Q: The target is an ArsR/SmtB family transcription factor from Aquimonas, and the binder is a nanobody.

Target sequence: MQSDLALRRLAALAQPTRLALFRRLLRRGSEGVSASWLMAEFGIGGTALSFHLKALLRAGLIDGVSSPDGPRYRAQPRALGELLEAIAAECCIEAERGCDLDRRSNPPTTATLAVPLRTQEPLHAPA

Starting nanobody: QVQLVESGGGLVQAGGSLRLSCAASGSISSDYIMGWYRQAPGKQRELVATIDDDGVTLYADSVKGRFTISRDNAKNTVYLQMNSLKPEDTAVYYCRHLDLGDDGLKAYWGQGTQVTVSS

The predicted pose of the binder on its target:
Amino acid sequence: MQSDLALRRLAALAQPTRLALFRRLLRRGSEGVSASWLMAEFGIGGTALSFHLKALLRAGLIDGVSSPDGPRYRAQPRALGELLEAIAAECCIEAERGCDLDRRSNPPTTATLAVPLRTQEPLHAPA
Amino acid sequence: QVQLVESGGGLVQAGGSLRLSCAASGSISSDYIMGWYRQAPGKQRELVATIDDDGVTLYADSVKGRFTISRDNAKNTVYLQMNSLKPEDTAVYYCRHLDLGDDGLKAYWGQGTQVTVSS
């Protein structure tokens, strides 16, 4: 992943409402949810929601999918995995002895970084 | 309502180039994301590239560096320049317009154009 996309993804998540939206969409899974569901759940109007969703969409962190009732939004968990890998790789690029962050600061490891989804903690597996 | 007309598909040899066009007409919001998706037989439709009203682009990893999305604001038309084509790029390519207006998200799709890359 190039630095421009990594920065765009970080910037998209660096806002309380967008982070909350993204985490909720991760928990809702591949079926996604409607715009009206998100407006009701977060207590925000359509204009505010569209503003936040556009930032997430242009970063590739979410996408819209077709449904009989109109488009639904869903998270792209692979995009989060790619971002985390890109950050970790840049940390260790110049380390000749390997990255101490990977070895010394691996407390409960990827489980610490992969915040489990609310129910099955399933997103730690495939990237 | 938004109508989308795709053109530019066809048969091309591996390593060749094609340019797809998607002309949008109707009630077009000033706040939108347009782009291209593709679907190969037996596979799910996948994102290829998008461009928004500010010109911000997004590419799938599989096409980055080979495909370029652009737009002509005066014609409400989005283009996909596809270079260094591979047989794996063979698919029906669909244009999508996401209207981000105040009435909530509305998605419009074109009918698709076939791209076939022979080895």
């Amino acid at each position: 992943m190039q630095s421009d996309l990594a920065l765009r993804r970080l910037a998209a998540l660096a806002q309380p409402t967008r982070l909350a939206l993204f985490r909720r969409l991760l928990r809702r899974g591949s079926e996604g949810v409607s715009a009206s569901w998100l407006m009701a759940e977060f207590g925000i109007g359509g204009t505010a929601l569209s503003f936040h969703l556009k930032a997430l969409l242009r970063a590739g962190l979410i996408d819209g999918v077709s449904s009989p009732d109109g488009p639904r939004y869903r998270a792209q968990p692979r995009a989060l995995g790619e971002l985390l890998e890109a950050i970790a790789a840049e940390c260790c690029i110049e380390a000749e002895r390997g990255c101490d962050l990977d070895r010394r600061s691996n407390p409960p490891t990827t489980a610490t970084l992969a915040v489990p989804l609310r129910t099955q903690e399933p997103l730690h597996a495939p990237a | 309502q938004v109508q989308l007309v795709e053109s530019g598909g066809g048969l091309v040899q591996a390593g060749g180039s094609l340019r797809l066009s998607c002309a949008a007409s109707g009630s077009i919001s000033s706040d939108y994301i347009m782009g291209w998706y593709r679907q190969a037989p037996g596979k799910q439709r996948e994102l290829v590239a998008t461009i928004d009203d500010d010109g911000v682009t997004l590419y799938a990893d599989s096409v980055k560096g080979r495909f370029t999305i652009s737009r002509d604001n005066a014609k409400n038309t989005v283009y996909l320049q596809m270079n260094s084509l591979k047989p794996e790029d063979t698919a029906v390519y669909y244009c999508r317009h996401l209207d981000l207006g105040d009435d909530g998200l509305k998605a419009y799709w074109g009918q698709g154009t076939q791209v076939t890359v022979s080895s």

How does this design sit on the target?

A: All structures and binding outcomes here are computed rather than measured. Numbering runs sequentially along each chain, without an antibody scheme.

The binder's CDR1 and CDR2 loops meet a basic helix: D31 and D53 form salt bridges with target K54, and D52 and D54 with target R58. In CDR3, R96 pairs with target D63, while L105 and A107 rest against target Y73 and P71. Framework residues Y37 and W109 hydrogen-bond to target D63 and S66.

Q: If the D53E variant were made, would it lose grip on the target?

A: Yes, its predicted grip would loosen. Glutamate keeps the charge at this CDR2 position but reaches farther, and the salt bridge moves from target K54 to R58. Binder W109 also loses its hydrogen bond to target S66. Either change could account for the setback. The starting design remains the parent, the design on which edits are made.

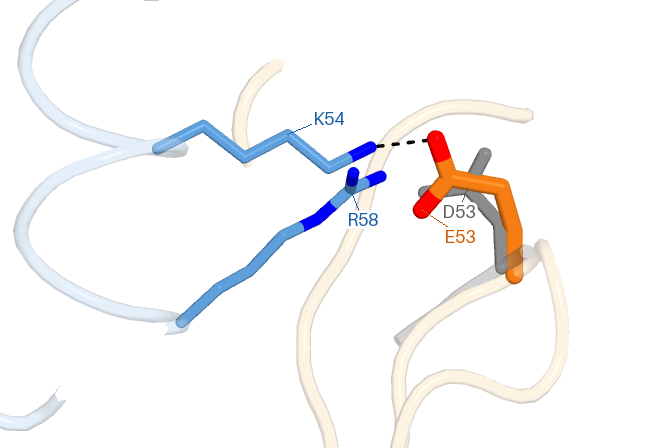
D53E beside target K54 and R58, with the old side chain gray, the new one orange and target residues blue. Here and below, any dashes link polar atoms that lie close in one sampled model; the text counts only contacts that most of the models share.

Q: Is L105F harmful or helpful to the complex?

A: Helpful, the predictions say. In CDR3, leucine packs against target Y73, whereas phenylalanine reaches G64, V65 and P71 as well. The broad ring probably covers this strand surface better. The pose shifts too: binder D102 gains a backbone hydrogen bond to target S50, and binder W109 loses its bond to target S66. This variant becomes the parent.

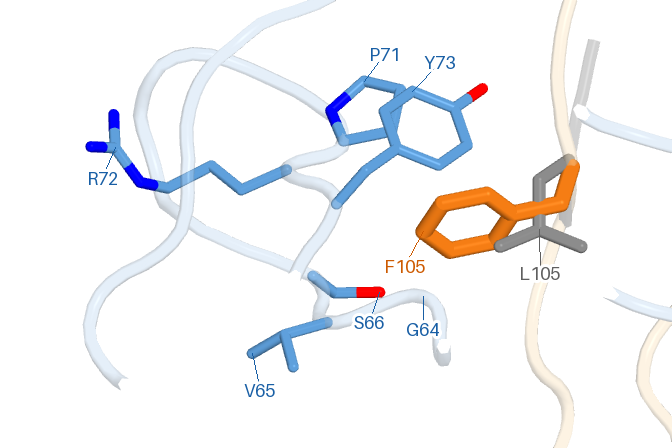
L105F near target G64, V65, P71 and Y73, with the old binder laid onto the new pose.

Q: Judge the variant with L58I and A107E: does binding drop?

A: No, predicted binding climbs. In CDR2, isoleucine lies against target L5, as leucine does in the parent's shifted pose. In CDR3, alanine only grazes target S66, while glutamate hydrogen-bonds to it. That bond is a plausible source of the gain, but the edits arrive together, so neither can take the credit. Both are carried forward.

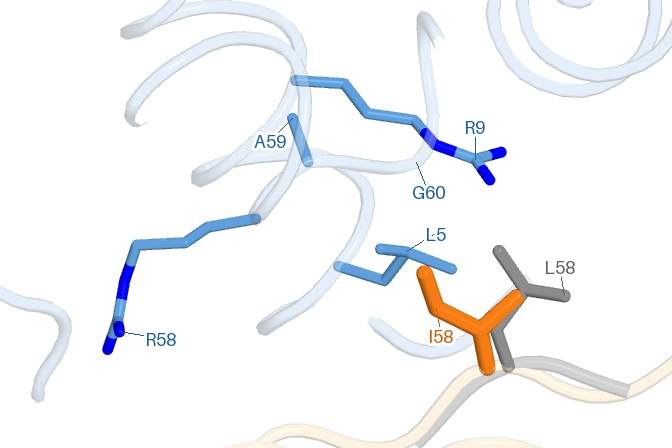
L58I with target L5, R9, R58, A59 and G60.

Q: Would D103F loosen the nanobody's grip?

A: No, its modelled grip stays about the same. The CDR3 aspartate just brushes target S50. Phenylalanine settles against target G46 and S50, and binder T57 gains a hydrogen bond to target Q2. The added contact brings no clear benefit, so the parent keeps D103.

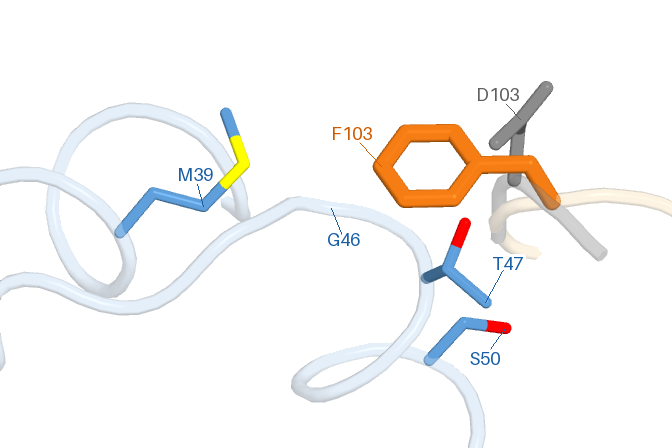
D103F beside target M39, G46, T47 and S50.

Q: Does R96F help or harm the complex?

A: It harms it greatly, by prediction. This CDR3 arginine forms a salt bridge with target D63 and a hydrogen bond to the backbone of target G64. A phenylalanine side chain can do neither, and the variant cannot be placed on the target with confidence. That suggests R96 anchors the interface, and it stays.

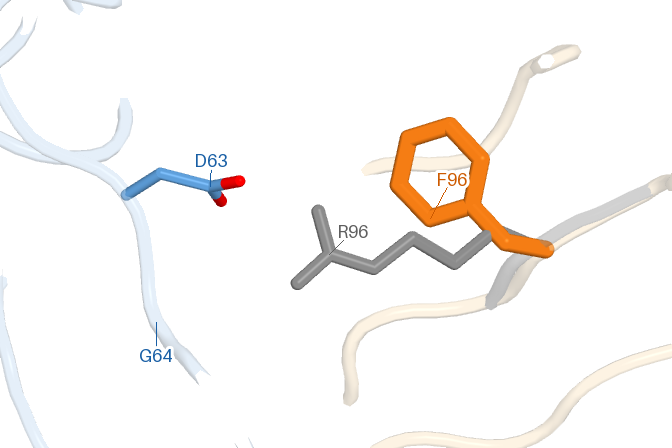
R96F near target D63 and G64, with the variant laid onto the parent's pose.

Q: Judge D54L: does binding to the target fall?

A: No, computed binding holds roughly steady. In the parent, this CDR2 aspartate bridges to target R8 and R58, which leucine hardly reaches. Neighbouring binder acids may satisfy those arginines well enough without it. The parent is unchanged.

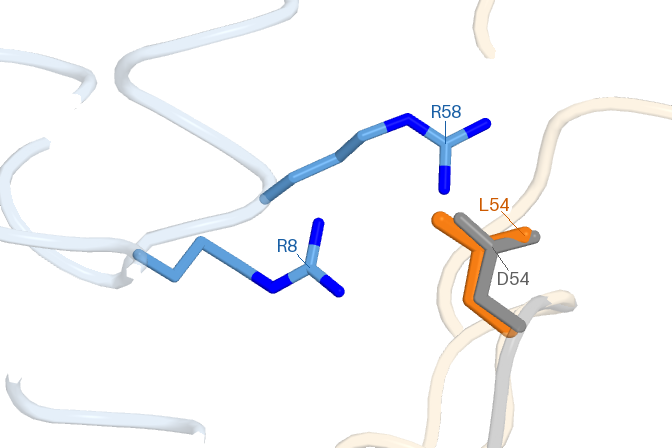
D54L with target R8 and R58.

Q: If the T57N variant were made, would it lose grip?

A: No, its grip is expected to stay much the same. Threonine and asparagine both make only glancing contact with target L5, so this CDR2 side chain seems to contribute little. The parent retains T57.

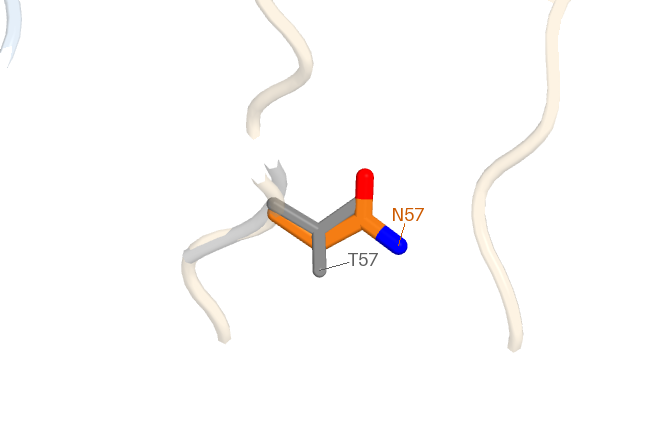
T57N, with no target residue close enough to be drawn.

Q: Is F105R harmful or helpful?

A: Harmful, and by a large predicted margin. Arginine still lies against target P71 and Y73 and adds a hydrogen bond to the S50 backbone, but it gives up the ring's contacts with target G64 and V65. Binder D102 also loses its backbone bond to target S50. A likely cost is placing a charge on a surface better suited to nonpolar packing. F105 stays.

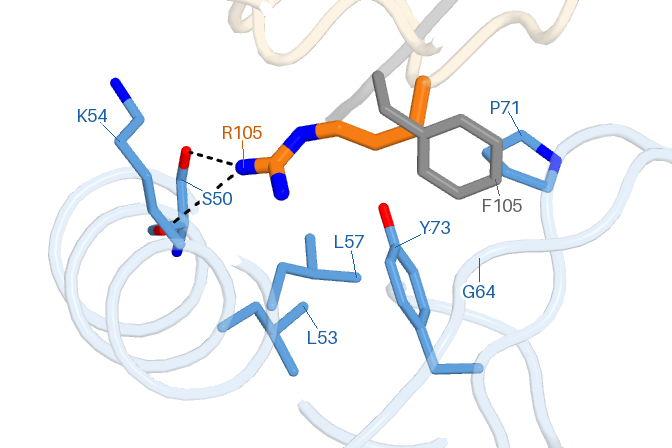
F105R among target S50, G64, P71, Y73 and their neighbours.

Q: And F105V: does binding drop?

A: No, it holds about level in the predictions. Valine contacts target G64 and Y73, giving up V65 and P71, and makes a backbone hydrogen bond to Y73. Binder E107 gains a bond to the backbone of target S66, while binder D102 loses its bond to target S50. The new bonds may offset the reduced packing, so a ring appears optional. Size alone cannot explain it, since leucine trails phenylalanine. The parent keeps F105.

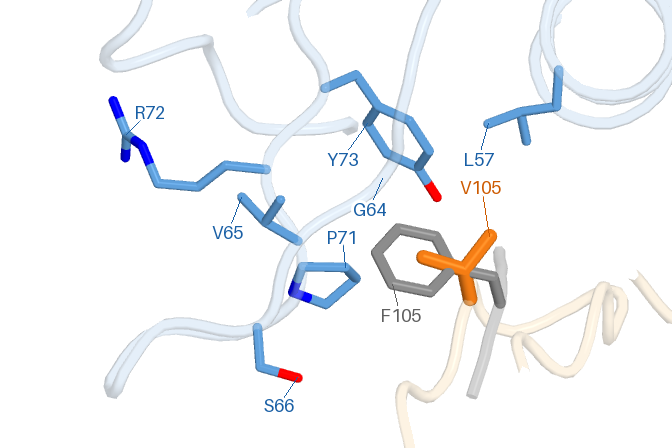
F105V near target G64, V65, S66, P71 and Y73.

Q: Would a variant with both V56G and E107D lose grip?

A: No, the predicted grip is about the same. In CDR2, glycine gives up most of valine's contact with target R8. In CDR3, the shorter aspartate loses the hydrogen bond to target S66. Target R8 also trades its salt bridge with binder D52 for a backbone bond with binder T57. The effects may offset each other, but the E107 bond looks dispensable in this combination. Neither edit is kept.

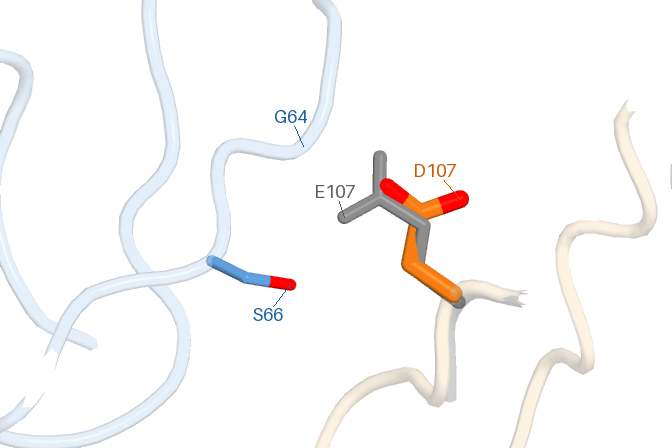
E107D beside target G64 and S66.

Q: Is L100F harmful or helpful to the complex?

A: Neither; it is modelled as roughly neutral. This CDR3 leucine leans on target K54 and R58, and phenylalanine on K54 and L57. Binder D103 gains contacts with target T47 and S50, but binder D102 loses its bond to target S50, and binder F105 comes away from target V65. It looks like an even trade, and L100 remains.

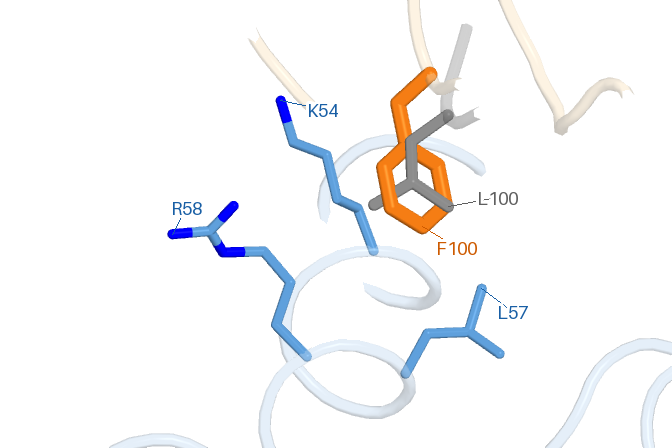
L100F with target K54, L57 and R58.

Q: Judge the G104D variant: does binding drop?

A: No, computed binding rises. The CDR3 glycine only skims target S50 and Y73, whereas aspartate rests against target P71. Its neighbours change partners: binder D102 moves its backbone hydrogen bond from target S50 to K54, and binder D103 now packs against S50 and bonds to it through the backbone. The new acid forms no salt bridge, so the gain may come from a better seated loop. G104D joins the parent.

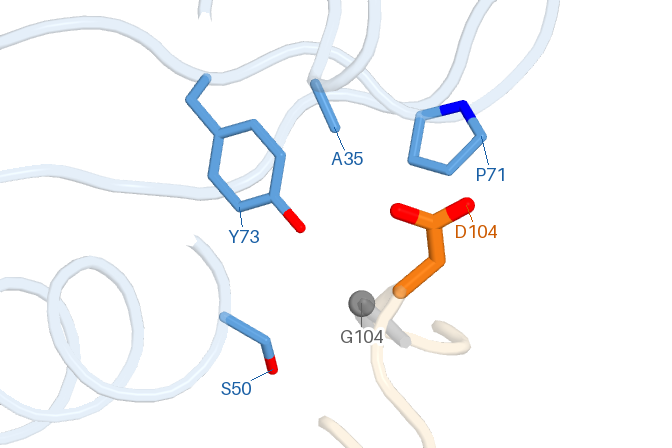
G104D near target A35, S50, P71 and Y73.

Q: If D53E and D103E were made together, would the grip loosen?

A: Yes, it is predicted to loosen sharply. Binder E53 keeps the parent's salt bridge to target R58. Binder E103 keeps the contacts with target S50 and adds packing and a hydrogen bond to T47. Elsewhere, binder E107 engages target S66 more, but binder D104 leaves target P71 and binder F105 leaves target V65. These contacts do not readily explain so large a fall. D53E is unfavourable alone in the starting design, but its share here is unknown. Both edits are dropped.

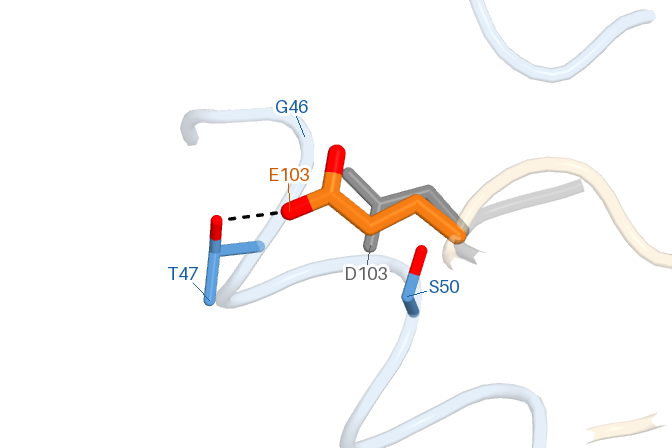
D103E beside target G46, T47 and S50.

Q: Is the pair D52K and D54F harmful or helpful?

A: Very harmful, according to the predictions. In CDR2, D52 bridges to target R8 and R58, and D54 to R8. Lysine merely rests against R58, and phenylalanine finds no stable contact. Binder D53 also loses its bridge to R58, and binder I33 lifts off target L57 and R58. Removing acids and adding a positive charge beside arginines plausibly causes repulsion, though this variant does not separate the edits. The parent stands.

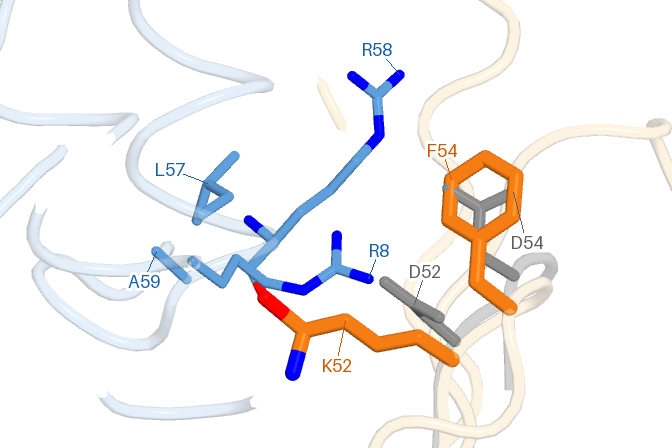
D52K and D54F with target R8, L57, R58 and A59.

Q: Judge D103Q: does binding fall?

A: No, it is expected to hold about steady. Glutamine preserves the packing and backbone bond with target S50, touches G46 and hydrogen-bonds to T47. Binder D104 gains a bond to target Y73. The charge at binder position 103 seems unnecessary, and extra contacts again bring no clear gain. D103 stays.

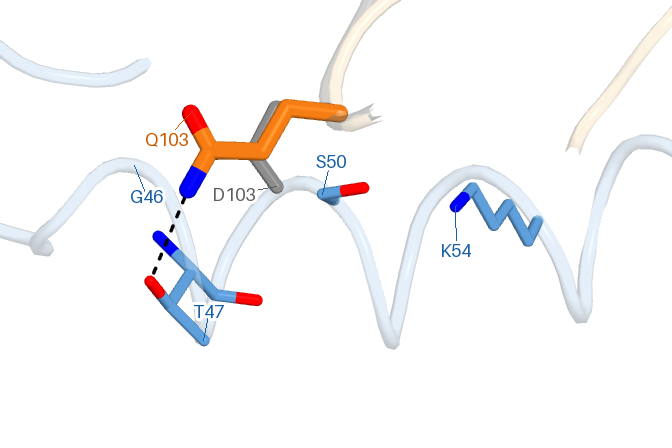
D103Q near target G46, T47, S50 and K54.

Q: Would the D52W variant lose grip on the target?

A: Yes, its modelled grip would be far weaker. Tryptophan lies against target R58 and hydrogen-bonds to its backbone, but the salt bridges to target R8 and R58 vanish. Binder I33 again loses target L57 and R58. New contacts elsewhere, including a bridge from binder D61 to target R78, do not compensate. Lost charge and added bulk may both matter, and the edit is not kept.

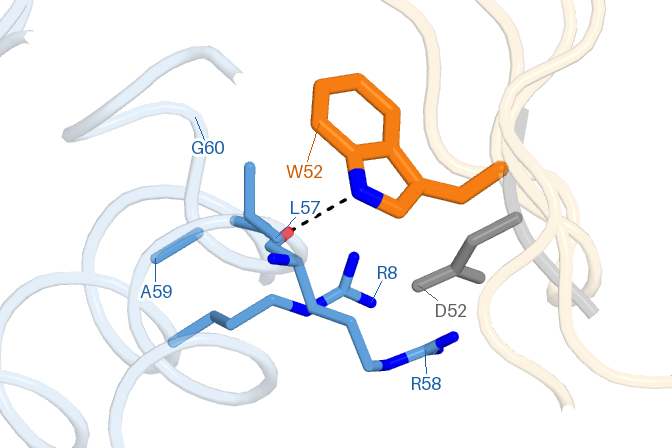
D52W among target R8, L57, R58, A59 and G60.

Q: Which design is best overall?

A: The one carrying L58I, G104D, L105F and A107E. It is predicted to bind far better than the start, with a confidently modelled interface.

Its sequence: QVQLVESGGGLVQAGGSLRLSCAASGSISSDYIMGWYRQAPGKQRELVATIDDDGVTIYADSVKGRFTISRDNAKNTVYLQMNSLKPEDTAVYYCRHLDLGDDDFKEYWGQGTQVTVSS

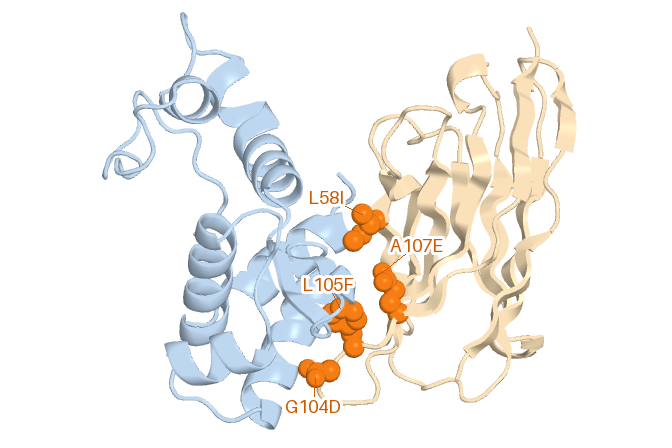
The whole final complex, with the target pale blue, the binder pale orange and side chains that differ from the start as orange spheres.

Q: What does this target want from a binder?

A: The predictions favor matched charges: arginine at binder position 96 facing target D63, and a small acid at 52 facing target R8 and R58, with binder I33 packed nearby. Binder D31, D53 and D54 complete the acidic patch, although 54 tolerates leucine.

Against the target strands, they favor phenylalanine or valine at binder position 105 and aspartate over glycine at 104. Isoleucine at 58 and glutamate at 107 are favored as a pair, meeting target L5 and S66. Binder positions 57, 100 and 103 tolerate the single edits tried, without clear benefit.

The predictions argue against an aromatic replacement for binder R96 or D52, arginine at 105, D52K combined with D54F, and D53E either alone or with D103E.